# Fitting a nanobody to the helix and strands of an OmpA family protein

A surface that mixes greasy and charged side chains poses two problems at once: a binder must cover the nonpolar atoms while leaving nearby charges access to water or a partner. The site here, on an OmpA family protein from Weeksellaceae, was such a surface, spanning a helix and neighbouring strands. Every structure and binding outcome below was computed, and nothing was measured.

Target sequence: IKGMNSAKQYLVIGATDTRGSASYNKKLSQRRADAVVKYLVNKGVSTSMLVAEGRGKNDLKYPECDPATKCPEWKNEANRRVYFSEK

Starting nanobody: EVQLVESGGGLVQPGGSLRLSCAASGSIFGFAFMAWYRQAPGKGRELVAGILRGGPPVYADSVKGRFTISRDNAKNTLYLQMNSLRPEDTAVYYCAFIEFDIEQDRPEDYWGQGTLVTVSS

Numbering runs sequentially along each chain, rather than following an antibody scheme. At the start, the binder's CDR1 lay against target L40, V45 and F84, and CDR2 against Y10, M49 and F84. CDR3 covered helix residues V36, Y39, L40 and K43 and reached R80 to V82, while framework Y37 and L47 met target K43 to V45. Each variant was built on the best design so far, the incumbent, and compared with it. Mutations always refer to the binder.

## G54→N

Carrying G54→N, the binder was predicted to bind better. This CDR2 glycine had only grazed target F84, whereas asparagine hydrogen-bonded to its backbone, a plausible source of the gain. Binder D109 also picked up packing against target Y39. The variant became the incumbent.

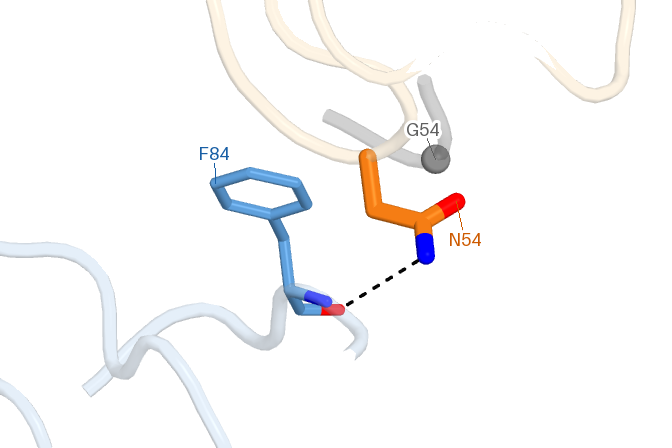
G54→N beside target F84, with the old side chain in gray, the new one in orange and target residues in blue. Each close-up shows one of several predicted models, with close polar atoms joined by dashes; the text follows the consensus of the predictions, so the two can differ.

## P107→M and D109→W

Owing to P107→M and D109→W, the modelled complex weakened sharply. Both CDR3 residues had rested on target Y39, and D109 had also hydrogen-bonded to it and formed a salt bridge with K43. Tryptophan cannot pair with that charge, but with no reliable structure, neither mutation could be singled out.

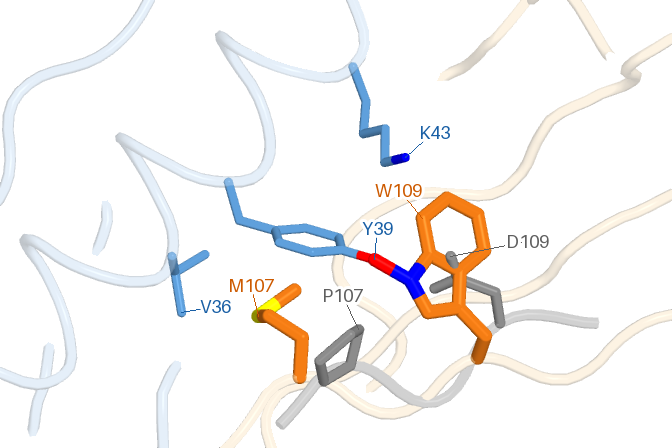
P107→M and D109→W near target V36, Y39 and K43.

## I102→F and E103→D

Per the model, I102→F with E103→D probably lowered affinity. In CDR3, I102 had packed against target R32, R81 and V82, while E103 paired with R80. The variant's placement was uncertain, so crowding by the ring and the acid's shorter reach both remained possible causes.

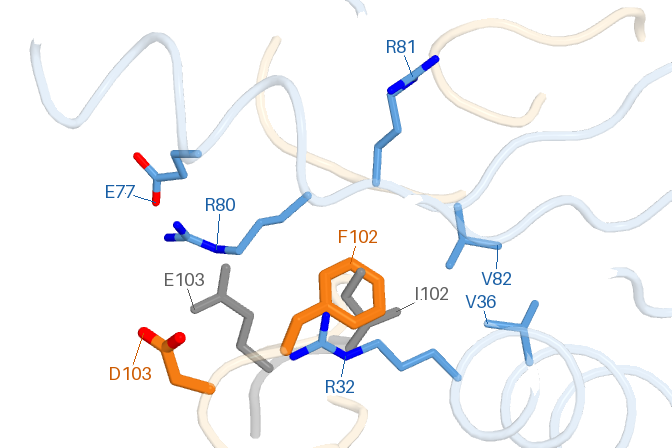
I102→F and E103→D among target R32, R80, R81 and V82.

## P56→K and D109→F

The model suggested that P56→K with D109→F left affinity far lower than before. The mutations removed a CDR2 proline that had leaned on target Y10 and, again, the acid serving Y39 and K43. No dependable binding geometry emerged to show which mattered more.

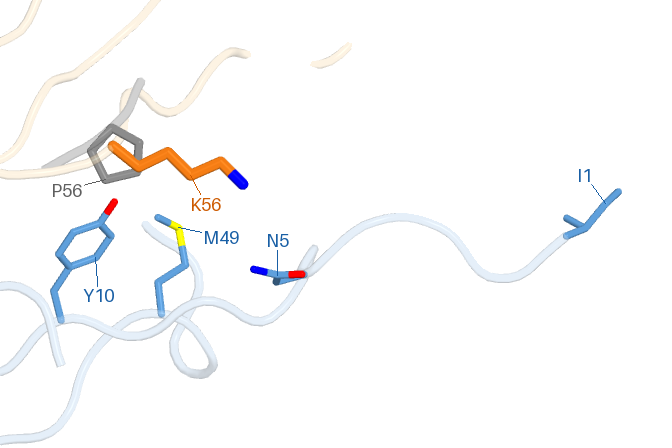
P56→K near target Y10 and M49.

## Y59→F and E103→I

With Y59→F and E103→I, predicted binding was essentially unchanged. Position 59 in CDR2 made no lasting target contact in either form. Isoleucine gave up the salt bridge to target R80 and merely brushed R32, suggesting that this ion pair contributed little, as is common where water competes. The incumbent stayed.

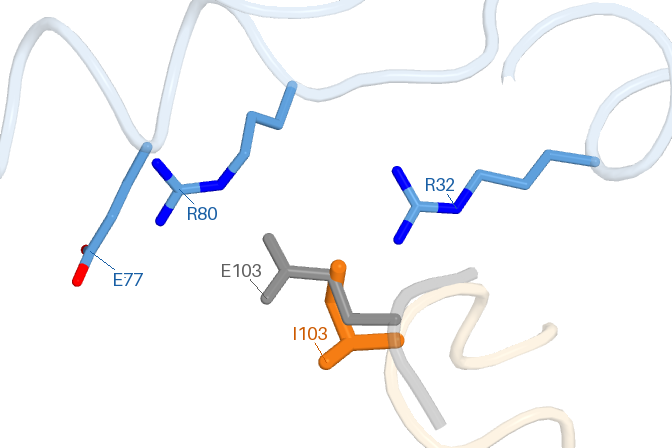
E103→I near target R32, E77 and R80.

## F100→Y and E103→D

After F100→Y and E103→D, the computed complex held about as well as before. Tyrosine kept this CDR3 ring's packing on target A35, V36 and Y39, and aspartate traded R80 for a salt bridge with R32. Neither was retained, but tolerance of D103 here made I102→F the likelier cause of the earlier loss.

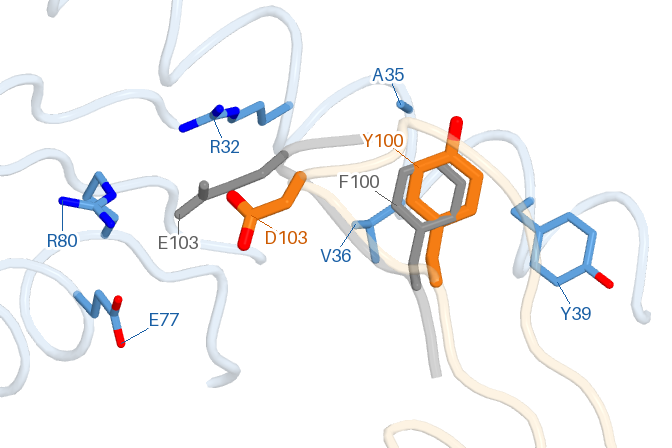
F100→Y and E103→D beside target R32, A35, V36, Y39 and R80.

## P57→N and F100→A

Per the model, P57→N with F100→A probably reduced affinity. P57 in CDR2 had no persistent contact, whereas F100 had covered target A35, V36 and Y39. Losing that ring was the natural suspect, although replacing proline could also loosen CDR2, and the variant could not be placed with confidence.

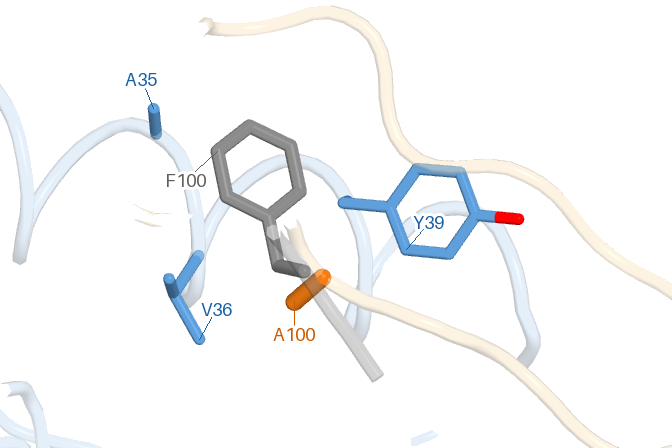
F100→A against target A35, V36 and Y39.

## A32→R and F100→I

The model suggested that A32→R with F100→I left affinity lower. A long cation replaced the small CDR1 alanine touching target F84, and a branched side chain replaced the ring on the helix. Either could have spoiled the fit, and the structure was too uncertain to decide.

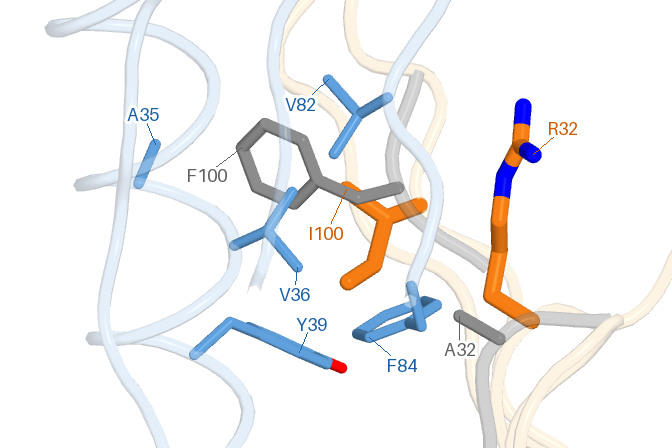
A32→R and F100→I near target A35, V36, Y39 and F84.

## G55→S and Y59→F

Bearing G55→S and Y59→F, the binder was impaired in predicted binding. G55 had only skimmed target Y10, so lost contacts explained little, and no trustworthy pose resulted. Since Y59→F had been tolerated earlier, CDR2 may have needed glycine's backbone freedom at 55.

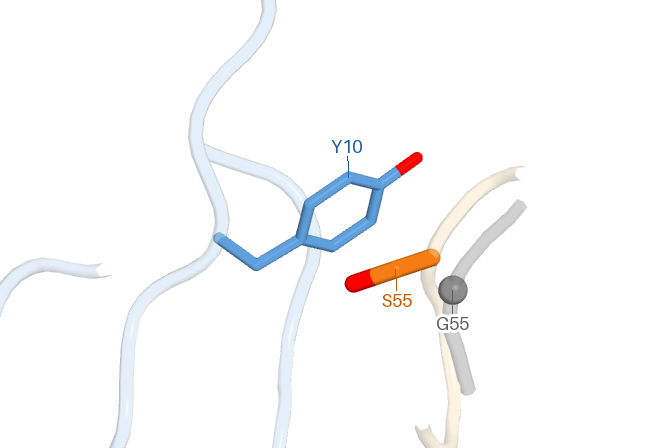
G55→S near target Y10, with the variant laid onto the earlier design's pose.

## I102→E and D109→L

Owing to I102→E and D109→L, the predicted complex weakened. Glutamate put a charge where isoleucine had packed on target V82, R32 and R81, and leucine removed the polar partner of Y39 and K43. Nearby arginines evidently did not guarantee a gain from an acid, though the unresolved pose left the cause open.

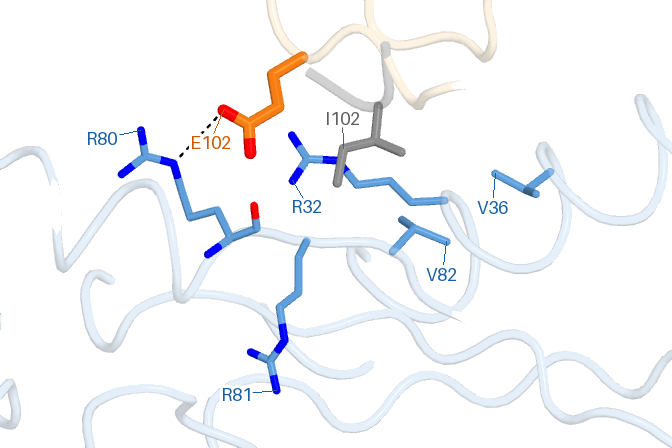
I102→E among target R32, R80, R81 and V82.

## P56→G and P107→F

Per the model, P56→G with P107→F probably boosted affinity greatly. Where P107 had reached only target Y39, phenylalanine spread across A35, V36 and Y39, taking over A35 from binder F100. G56 largely let go of target Y10, but binder P57 gained a backbone hydrogen bond to it and V58 packed against it. Broader helix coverage and a resettled CDR2 may both have helped, and both mutations entered the incumbent.

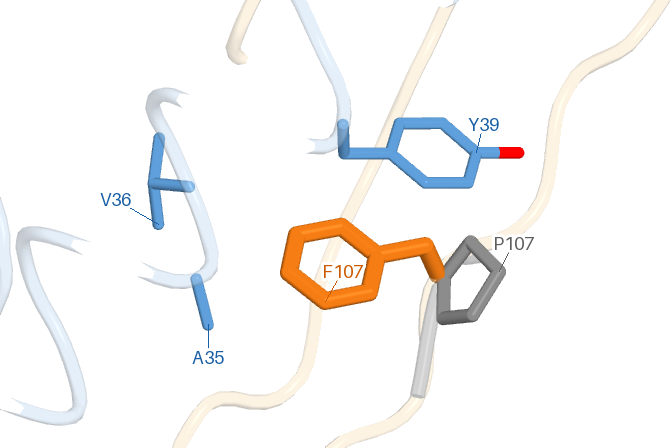
P107→F against target A35, V36 and Y39.

## V58→N and I102→V

The model suggested that V58→N with I102→V left affinity about where it was. N58 kept target M49 but lost Y10, while V102 kept R32 and R81 and exchanged V82 for R80. The binder shifted, losing P57's hydrogen bond as its D105 paired with target R32. Gains and losses apparently balanced, and the incumbent remained.

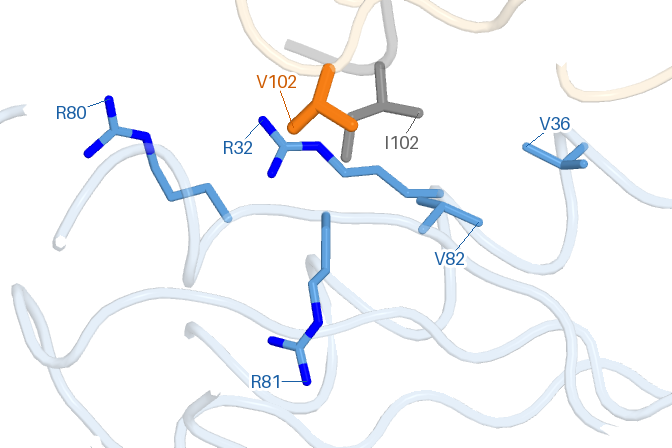
I102→V among target R32, R80, R81 and V82.

## E108→D and D109→V

Carrying E108→D and D109→V, the binder showed no clear change in predicted binding. In CDR3, D108 came into faint contact with target Y39, while V109 lost the K43 salt bridge and only brushed Y39 and K43. The bridge thus seemed dispensable, at least in this background, so its loss alone might not explain the earlier setbacks. Neither mutation was kept.

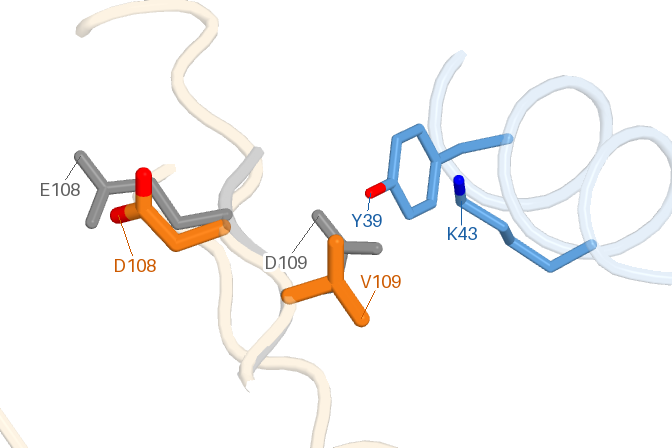
E108→D and D109→V beside target Y39 and K43.

## F33→T and L52→Y

Owing to F33→T and L52→Y, the modelled complex became much weaker. F33 in CDR1 had covered target L40 and V45, and L52 in CDR2 had packed on Y10 and F84. Both mutations brought hydroxyls to a greasy patch, and threonine also covers less than a ring. Without a credible pose, these remained conjectures.

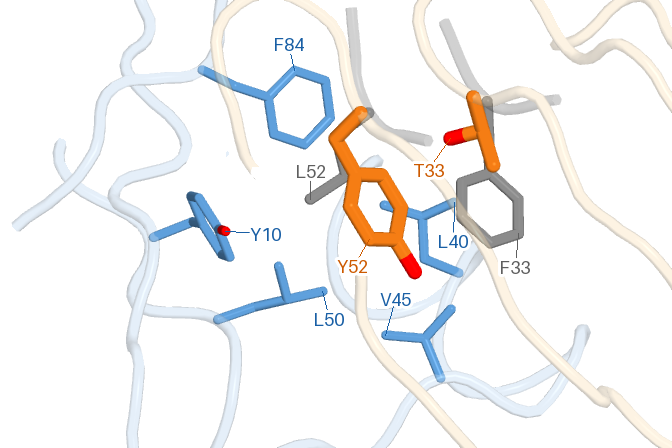
F33→T and L52→Y near target Y10, L40, V45 and F84.

## V58→W and F100→V

Per the model, V58→W with F100→V probably cut affinity severely. Tryptophan kept target Y10 and M49 and added V45, but V100 lost the ring's hold on V36 and found no steady replacement. Uncovering the helix fitted the other results at position 100, although tryptophan's bulk may also have carried a cost.

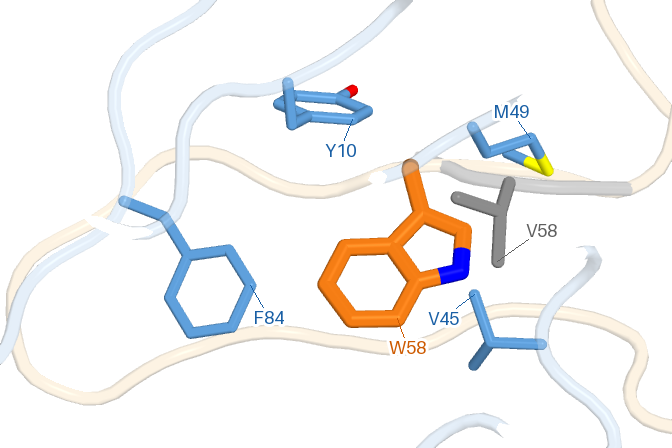
V58→W near target Y10, V45 and M49.

## F107→V and D109→G

The model suggested that F107→V with D109→G left affinity lower than before. Valine still touched target A35, V36 and Y39, but glycine lost the K43 salt bridge. The binder shifted, breaking contacts from its L47, P57 and I98 to target G44, Y10 and K43, respectively. New contacts, including a salt bridge from binder D105 to target R31, apparently did not compensate.

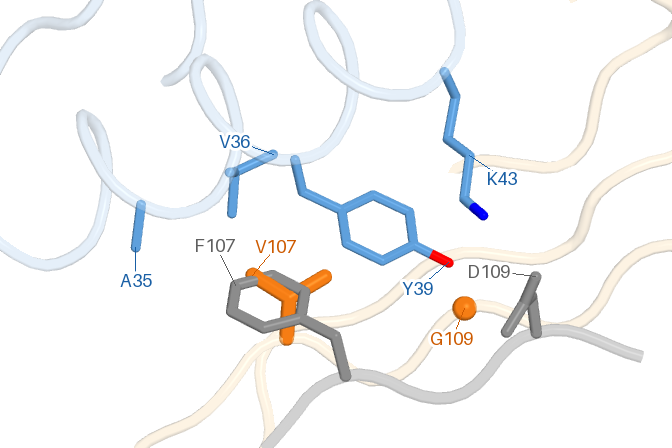
F107→V and D109→G beside target A35, V36, Y39 and K43.

## L52→F and R53→S

With L52→F and R53→S, the binder was greatly improved in predicted binding. Phenylalanine kept leucine's contacts with target Y10 and F84 and extended to L40, V45 and L50, bridging the strands and helix. Its CDR2 neighbour at 53 only grazed F84, before and after. Binder N54 gained packing on F84, and I98 on L40. Fuller nonpolar burial was an attractive explanation, but serine's share was not isolated. This pair joined the incumbent.

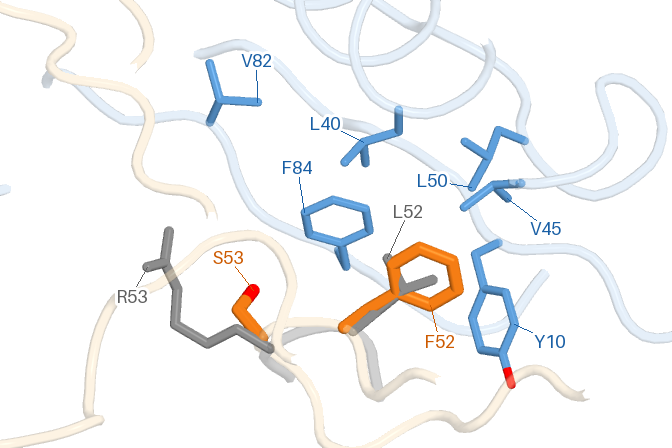
L52→F and R53→S near target Y10, L40, V45, L50 and F84.

## S53→N

Owing to S53→N, the computed complex weakened. Both side chains scarcely reached target F84, so the effect looked indirect. Binder G56 and V58 gained contacts with target Y10, but N54 lost its packing on F84 and I98 its packing on L40. The larger residue may have changed how the loop sat, and serine stayed.

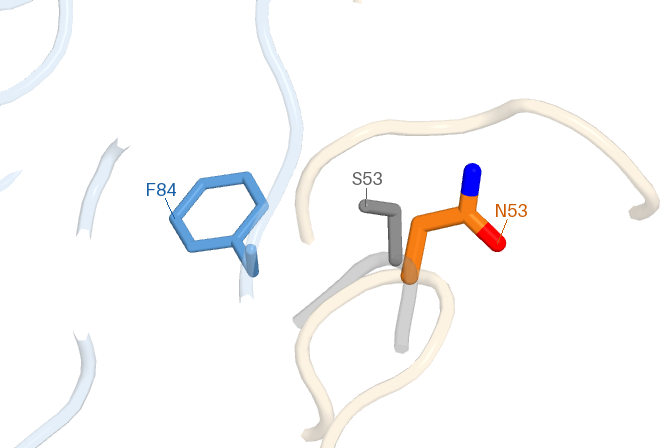
S53→N beside target F84.

## The final design and what the target favors

The best design carried L52→F, R53→S, G54→N, P56→G and P107→F. Its interface was modelled with confidence, and it was predicted to bind far better than the starting nanobody.

Final sequence: EVQLVESGGGLVQPGGSLRLSCAASGSIFGFAFMAWYRQAPGKGRELVAGIFSNGGPVYADSVKGRFTISRDNAKNTLYLQMNSLRPEDTAVYYCAFIEFDIEQDRFEDYWGQGTLVTVSS

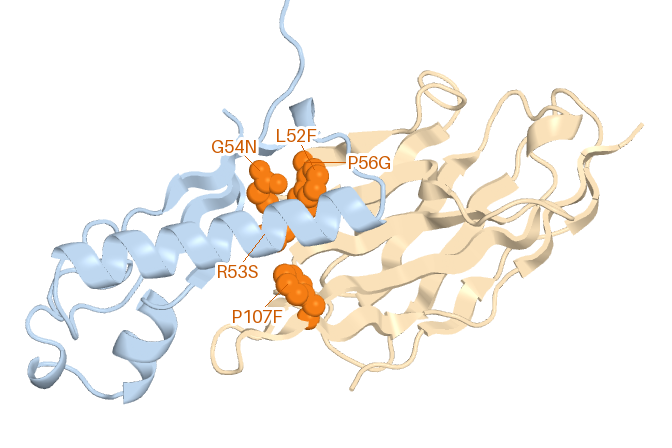
The whole final complex, with the target in pale blue, the binder in pale orange and side chains that differ from the start as orange spheres.

The predictions favored aromatic coverage of the target's nonpolar surface. Binder F52 spanned target Y10, L40, V45, L50 and F84, with F33 sharing L40 and V45. Binder F107 covered target A35, V36 and Y39, alongside a ring at 100, where tyrosine also served. Around these, the favored residues were an aliphatic side chain at 102, serine at 53, asparagine at 54 and glycines at 55 and 56. The salt bridges from binder E103 and D109 appeared negotiable.

The predictions argued against asparagine at 53 and, less directly because the mutations came in pairs, against removing the rings at 33, 100 or 107, placing a ring or an acid at 102, or putting large hydrophobic residues at 109.